The starting design was a 65-residue minibinder that laid two helices against the Peptidase M15A C-terminal domain-containing protein from Tenacibaculum, with an acidic tail trailing behind.

Target sequence: MTRDKVIELLKQYFQVYELVGRKTYKKYGEDSWQFLQTEALHTLLVLRVLVGRKATINDWYWGGKYQQRGLRTNLQQLFRFYFLKRRLYLSGHVLGCAFDVIFEGISANEVRRLIIANQHKFPYKIRLERKKNGKFITWVHIDTKYLKRNPKVYLFNV

Starting binder sequence: DDEEIKEIFRMLIKILDSMIQELSKSGDEDDYDLIEFLQILFAIVRDIAMMVTGDDDDDDDDEDY

Co-folded model of the target and the binder:
């Protein structure tokens, strides 16, 4: 499936302002799609079709407070991590390959179970966050950040 | 001028995304370090494009969920 077809199909479920922040959308409008990696977009499409329920990522366009559940633009993170930890590190959100998703009528734990049970339907290796500070998160974090030797679905905690 | 600069960066970003996708399809473990580098370069090129086109300073909060 081509990038153009993935985006065409995703537009049935999302507007690009749900996937990026206010500043990005102000500068680029519909061109903001270019800042999200094809693998992550394809993964989001498969996830949305699999779950089959209304999905919420960002809501700032309708007066909400969430701008950071899709693309994040923060080059400062690279410099901080390099100088403090001597590693090149960017979060999946900064890479343009991560989404934090809430689905109507189904818990994040149930969605993660559904993903694991249907992992063969995903075209790429994926990472899922399960816990943050010892507690199961109430959103679905999914990304296509490449790390060596991960299983098809890699579960991690923050 | 901004539109011409945006077009140059659009082409570069598109090339980087295509390289990431093609290498990922092969599934060759020898390519994983290159893919990671290209993903980082993708983010760097994008943020440079945003800095050089119009109003630039995005002091975003770092919210890793």
């Amino acid at each position: 499936m081509t990038r153009d077809k993935v985006i065409e199909l995703l537009k049935q479920y999302f507007q690009v302002y749900e996937l990026v922040g206010r500043k990005t959308y102000k500068k680029y409008g519909e061109d903001s799609w270019q800042f999200l990696q094809t693998e992550a977009l394809h993964t989001l499409l498969v996830l949305r079709v699999l779950v089959g329920r209304k999905a919420t990522i960002n809501d700032w366009y309708w007066g909400g407070k969430y701008q950071q559940r899709g693309l994040r633009t923060n080059l400062q993170q690279l410099f901080r991590f390099y100088f403090l930890k001597r590693r090149l590190y960017l979060s999946g959100h900064v890479l343009g390959c991560a989404f934090d998703v809430i689905f109507e009528g189904i818990s994040a734990n149930e969605v993660r179970r559904l993903i694991i049970a249907n992992q063969h339907k995903f075209p790429y290796k994926i990472r899922l966050e399960r816990k943050k500070n010892g507690k199961f998160i109430t959103w679905v974090h999914i990304d296509t950040k490449y790390l060596k030797r991960n299983p098809k679905v890699y579960l991690f905690n923050v | 001028d901004d539109e011409e600069i945006k077009e140059i960066f659009r082409m570069l970003i598109k090339i980087l995304d295509s390289m990431i996708q093609e290498l990922s399809k092969s599934g060759d473990e020898d390519d994983y370090d290159l893919i990671e580098f290209l993903q980082i370069l993708f983010a760097i090129v994008r943020d440079i494009a945003m800095m050089v086109t119009g109003d630039d300073d995005d002091d975003d909060d770092d919210e890793d969920y």

On binder helix 1, Arg10 and Asp17 formed salt bridges with target Asp31 and Arg3. Binder Ile13, Phe42 and Arg46 gathered around target Phe35, and helix 2 stretched from target Tyr146 past Leu95 to Tyr28. All structures, and whether each change helped or hurt binding, were computed and were not checked by experiment.

## Mutant 1

Asp33Trp + Gln39Tyr was a far poorer predicted binder than the starting design, and no reliable complex emerged. On helix 2, Asp33 had made no lasting contact, whereas Gln39 had hydrogen-bonded to target Gln37 and the backbone of Thr144 and Tyr146. A rigid tyrosine ring may not fit there, though the tryptophan could also have contributed.

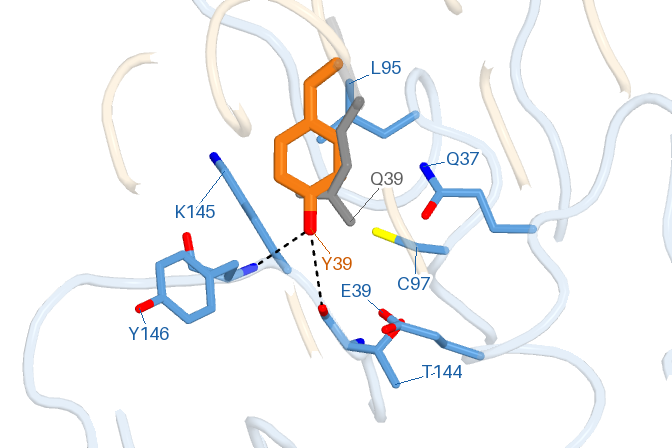
Gln39Tyr, with the old side chain gray, the new one orange, and target residues including Gln37, Leu95 and Tyr146 blue. The close-ups each come from a single predicted structure, whose polar contacts are dashed; some don't hold up in repeat predictions, and the text doesn't count them.

## Mutant 2

Tyr32Phe + Asp33Asn gave a poorer predicted binder. On helix 2, Phe32 still rested against target Tyr146 and Lys148 but lacked the hydroxyl that had bonded to Lys125. Binder position 33 stayed out of contact, making that lost hydrogen bond the likelier cause.

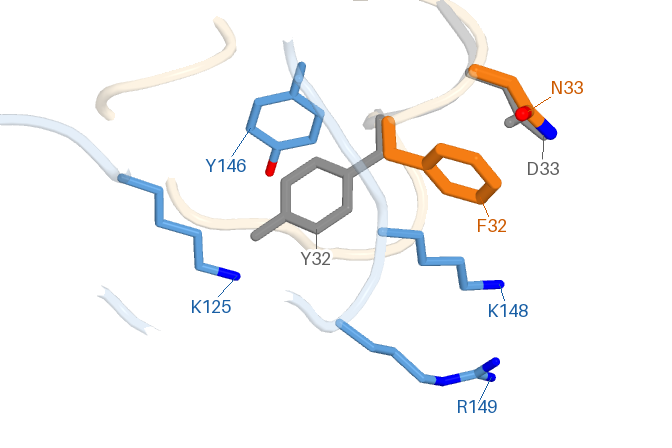
Tyr32Phe + Asp33Asn beside target Lys125, Tyr146, Lys148 and Arg149.

## Mutant 3

With Ser24Asp + Asp60Gly, the design became a much poorer predicted binder and could not be placed with confidence. Ser24 on helix 1 had hydrogen-bonded to target Glu39 and touched Tyr124, while Asp60 in the tail had no regular partner. Repulsion between the new aspartate and target Glu39 was a plausible explanation.

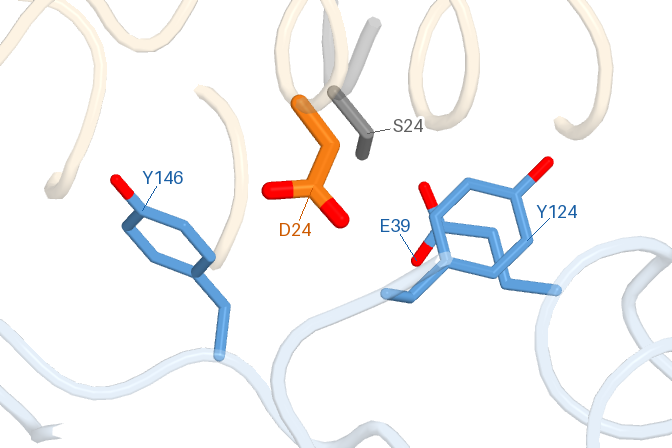
Ser24Asp with target Glu39, Tyr124 and Tyr146.

## Mutant 4

The tail substitutions Gly54Glu + Glu63Lys made a poorer predicted binder. Glu54 leaned on target Lys27, which glycine had only grazed, and Lys63 brushed target Gln67. These small gains did not explain the decline.

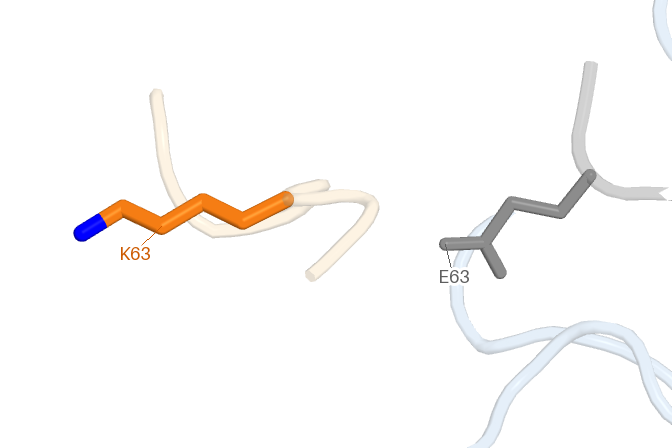
Glu63Lys, with the old binder laid onto the new pose and no target residue near enough to draw.

## Mutant 5

Asp17Ser + Asp64Glu was a far poorer predicted binder, with no dependable pose. Asp17 on helix 1 had paired with target Arg3 and hydrogen-bonded to the side chain and backbone of Thr38. A short, neutral serine probably could not sustain that network. Binder Asp64 had no stable contact to lose.

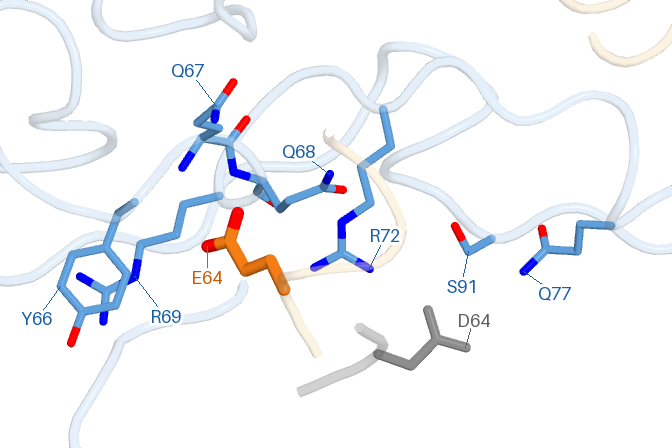
Asp64Glu, laid onto the earlier pose, near target Tyr66, Gln67, Gln68 and Arg69.

## Mutant 6

Gly54His + Asp58Glu came out a poorer predicted binder. In the tail, His54 skimmed target Lys27 much as glycine had, and position 58 remained unengaged. Binder Met50 gained packing against target Lys27, so the contacts offered no clear reason for the loss.

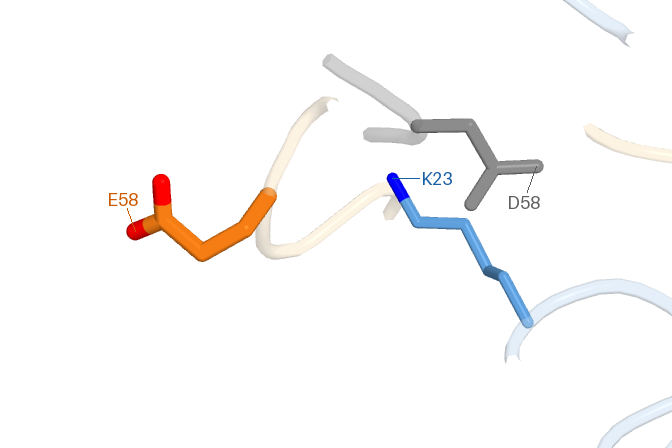
Asp58Glu near target Lys23, with the old binder laid onto the new pose.

## Mutant 7

Ile44Val + Arg46Ile produced a much poorer predicted binder whose placement was uncertain. On helix 2, Ile44 had contacted target Leu75 and Leu78. Binder Arg46 had lain along target Phe35, Leu71 and Thr73 while bonding to the Val94 backbone. Both replacements were shorter, and an isoleucine side chain cannot donate a hydrogen bond, so reach and polarity may both have mattered.

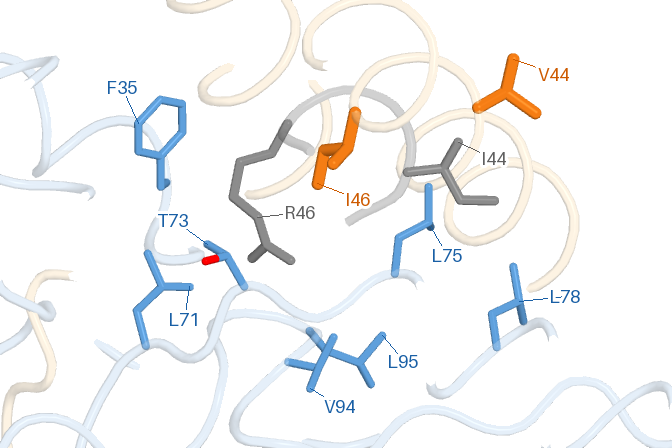
Ile44Val + Arg46Ile, laid onto the earlier pose, among target Phe35, Leu71, Leu75 and Val94.

## Mutant 8

Ile20His + Asp47Gly was a far poorer predicted binder and yielded no convincing complex. Ile20 on helix 1 had sat at the fringe of target Gln37 and Glu39. Asp47 on helix 2 had nestled against target Thr73 and Leu75 and bonded to the Asn74 and Leu75 backbone. Glycine would give up that packing and might loosen the helix, although the histidine's share was unknown.

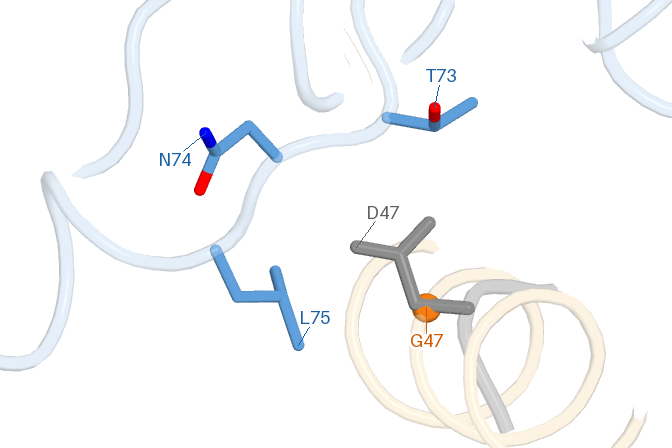
Asp47Gly with target Thr73, Asn74 and Leu75.

## Mutant 9

Ser24Met + Asp55Val was a better predicted binder and replaced the starting design as the current lead. Met24 traded serine's hydrogen bond for packing across target Glu39, Tyr124 and Tyr146. In the tail, Val55 settled against target Lys23 and Lys27, where aspartate had found no steady hold.

Aromatic rings and lysine stems both offer nonpolar surface, so either substitution could have helped. Elsewhere, binder Asp2 gained a salt bridge to target Lys27, binder Met50 lost its backbone bond to that lysine, and binder Asp17 came near the like-charged target Glu39.

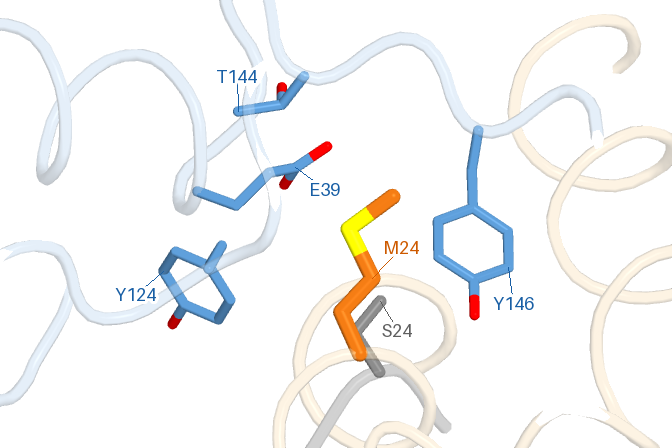
Ser24Met with target Glu39, Tyr124, Thr144 and Tyr146.

## Mutant 10

Glu36Gln + Gln39Met left predicted binding about level with the current lead and was not kept. On helix 2, position 36 stayed peripheral. Met39 exchanged hydrogen bonds to target Gln37, Glu39, Thr144 and Tyr146 for packing against Leu95. A flexible side chain of similar size could apparently compensate for those bonds.

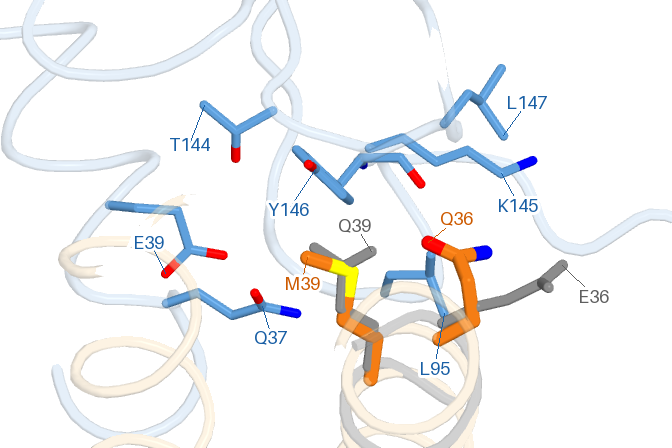
Glu36Gln + Gln39Met near target Gln37, Leu95, Tyr146 and Leu147.

## Mutant 11

Gln21Asn + Asp58Glu gave a better predicted binder, which became the current lead. On helix 1, Asn21 kept glutamine's contact with target Thr38 and added hydrogen bonds to Glu39 and Tyr124. Binder Glu58 gave up aspartate's bond to the target Thr73 side chain but kept the backbone pairing. It also reached target Gly21 and hydrogen-bonded to Lys23 and Thr24.

The longer acid may have fastened the tail better. However, it had found no partner in mutant 6, and its effect here could not be separated from that of Asn21.

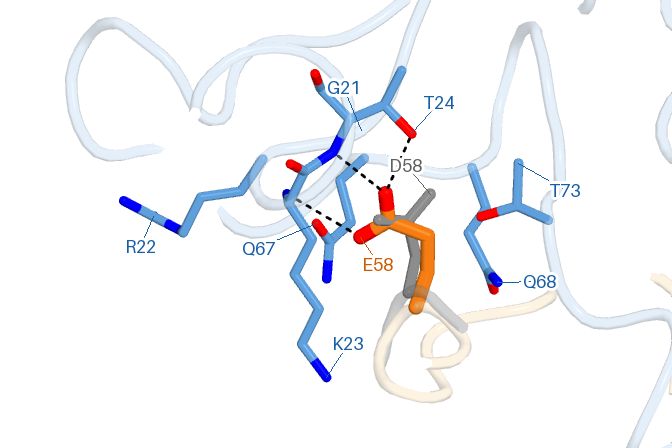
Asp58Glu with target Gly21, Lys23, Thr24 and Thr73.

## Mutant 12

Arg10Trp + Glu58Asp was a far poorer predicted binder than the current lead. Trp10 on helix 1 lay against target Tyr28, Gln34 and Phe35 but forfeited the salt bridge to Asp31. Binder Asp58 held only target Thr73, and binder Asp2 and Lys6 let go of target Lys27. The added aromatic packing seemingly could not repay these losses.

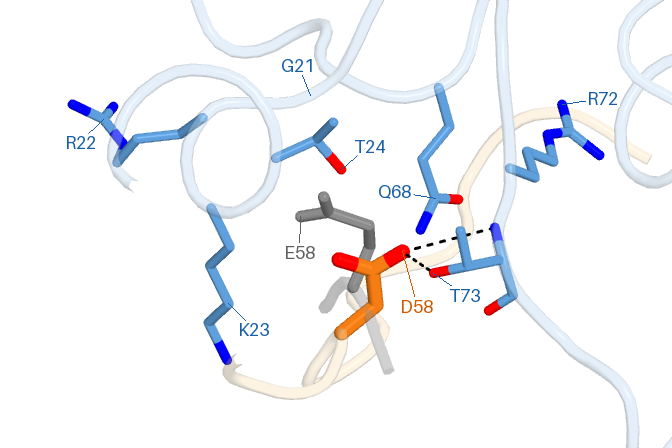
Glu58Asp with target Gly21, Lys23, Thr24 and Thr73.

## Mutant 13

Met50Phe + Glu58Asp made a much poorer predicted binder that lacked a trustworthy pose. Met50 on helix 2 had fitted among target Thr24, Phe35 and Thr73, where a stiff ring might clash. Shortening binder Glu58 may also have cost its bonds to target Lys23 and Thr24.

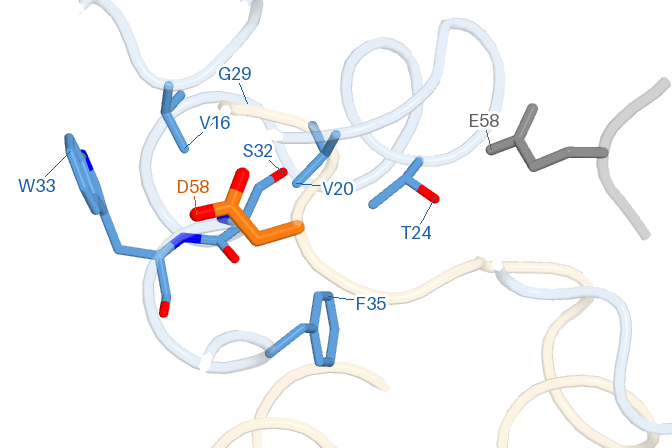
Glu58Asp, laid onto the earlier pose, with target residues including Val20, Thr24 and Phe35.

## Mutant 14

Asp47Ile + Thr53Phe was neither a better nor a poorer predicted binder, so the current lead stood. On helix 2, Ile47 stayed against target Leu75 without aspartate's hydrogen bond. Binder Phe53 replaced bonds to target Lys27 and Tyr28 with packing on Lys27. Binder Glu29 gained a salt bridge to target Arg149 as binder Asp2 lost its own, and these exchanges may have roughly cancelled.

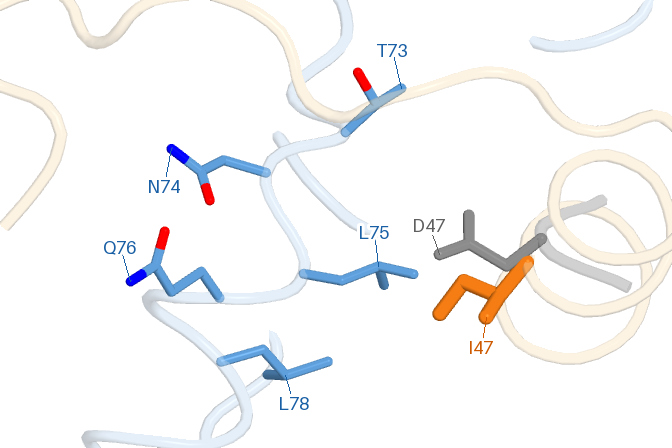
Asp47Ile beside target Thr73, Asn74, Leu75 and Leu78.

## Mutant 15

Arg10His + Met50Tyr resulted in a far poorer predicted binder, with no well-defined complex. Histidine, shorter and mostly neutral, was unlikely to preserve the salt bridge to target Asp31. Tyrosine put a ring into the methionine site beside target Phe35, as in mutant 13. Either change could have been responsible.

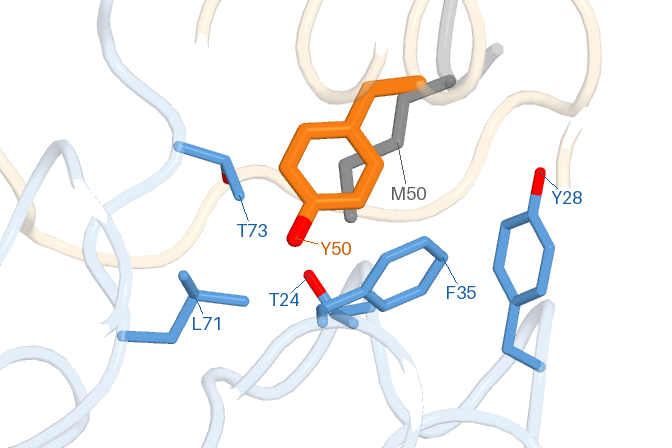
Met50Tyr, laid onto the earlier pose, among target Thr24, Tyr28, Phe35 and Thr73.

## Mutant 16

Ile20Tyr + Thr53Trp was a much poorer predicted binder and could not be reliably positioned. Binder Ile20 had only skirted target Gln37 and Glu39, while binder Thr53 had bonded to target Lys27 and Tyr28. Mutant 14 had lost those bonds without net cost, so excess bulk at one or both positions seemed likelier.

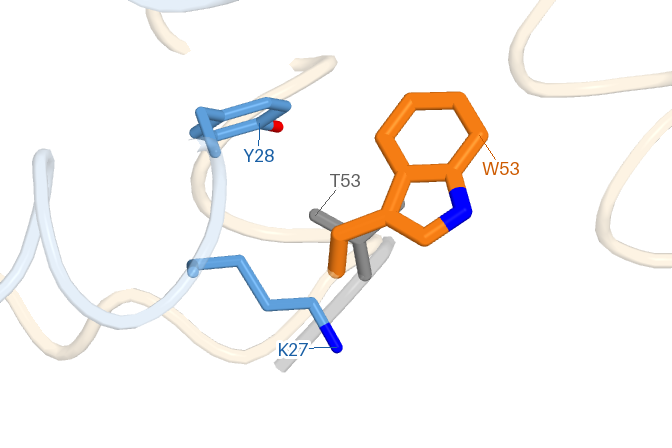
Thr53Trp beside target Lys27 and Tyr28.

## The final design and what the target favors

The best design was mutant 11, carrying Gln21Asn + Ser24Met + Asp55Val + Asp58Glu. It was a far better predicted binder than the start, with a confidently modelled interface.

Final binder sequence: DDEEIKEIFRMLIKILDSMINELMKSGDEDDYDLIEFLQILFAIVRDIAMMVTGVDDEDDDDEDY

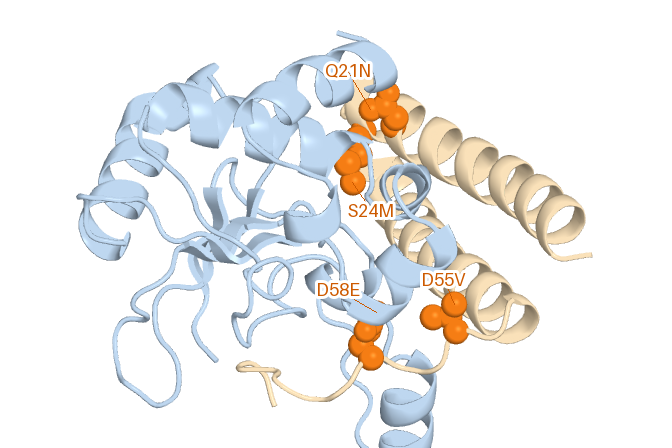
The whole final complex, with the target pale blue, the binder pale orange and side chains that differ from the start as orange spheres.

Because substitutions came in pairs, preferences at single positions remain inferences. On helix 1, the predictions favored Arg10 and Asp17 opposite target Asp31 and Arg3. They also favored a compact amide at 21 and a flexible nonpolar side chain at 24, both facing target Glu39 and Tyr124. On helix 2, they favored a hydroxyl-bearing Tyr32, with a long Arg46 and a pliable Met50 joining binder Ile13 and Phe42 around target Phe35. In the tail, a small hydrophobic residue at 55 and glutamate at 58 suited the target surface around Lys23, Thr24 and Lys27.

Binder positions 39, 47 and 53 tolerated methionine, isoleucine and phenylalanine, respectively, in place of hydrogen-bonding residues. The predictions argued against an acid at 24, removing the charge at 10 or 17, shortening 44 and 46, glycine at 47, and replacing Gly54. They also disfavored designs with tryptophan at 53 or aromatic rings at 20, 39 or 50.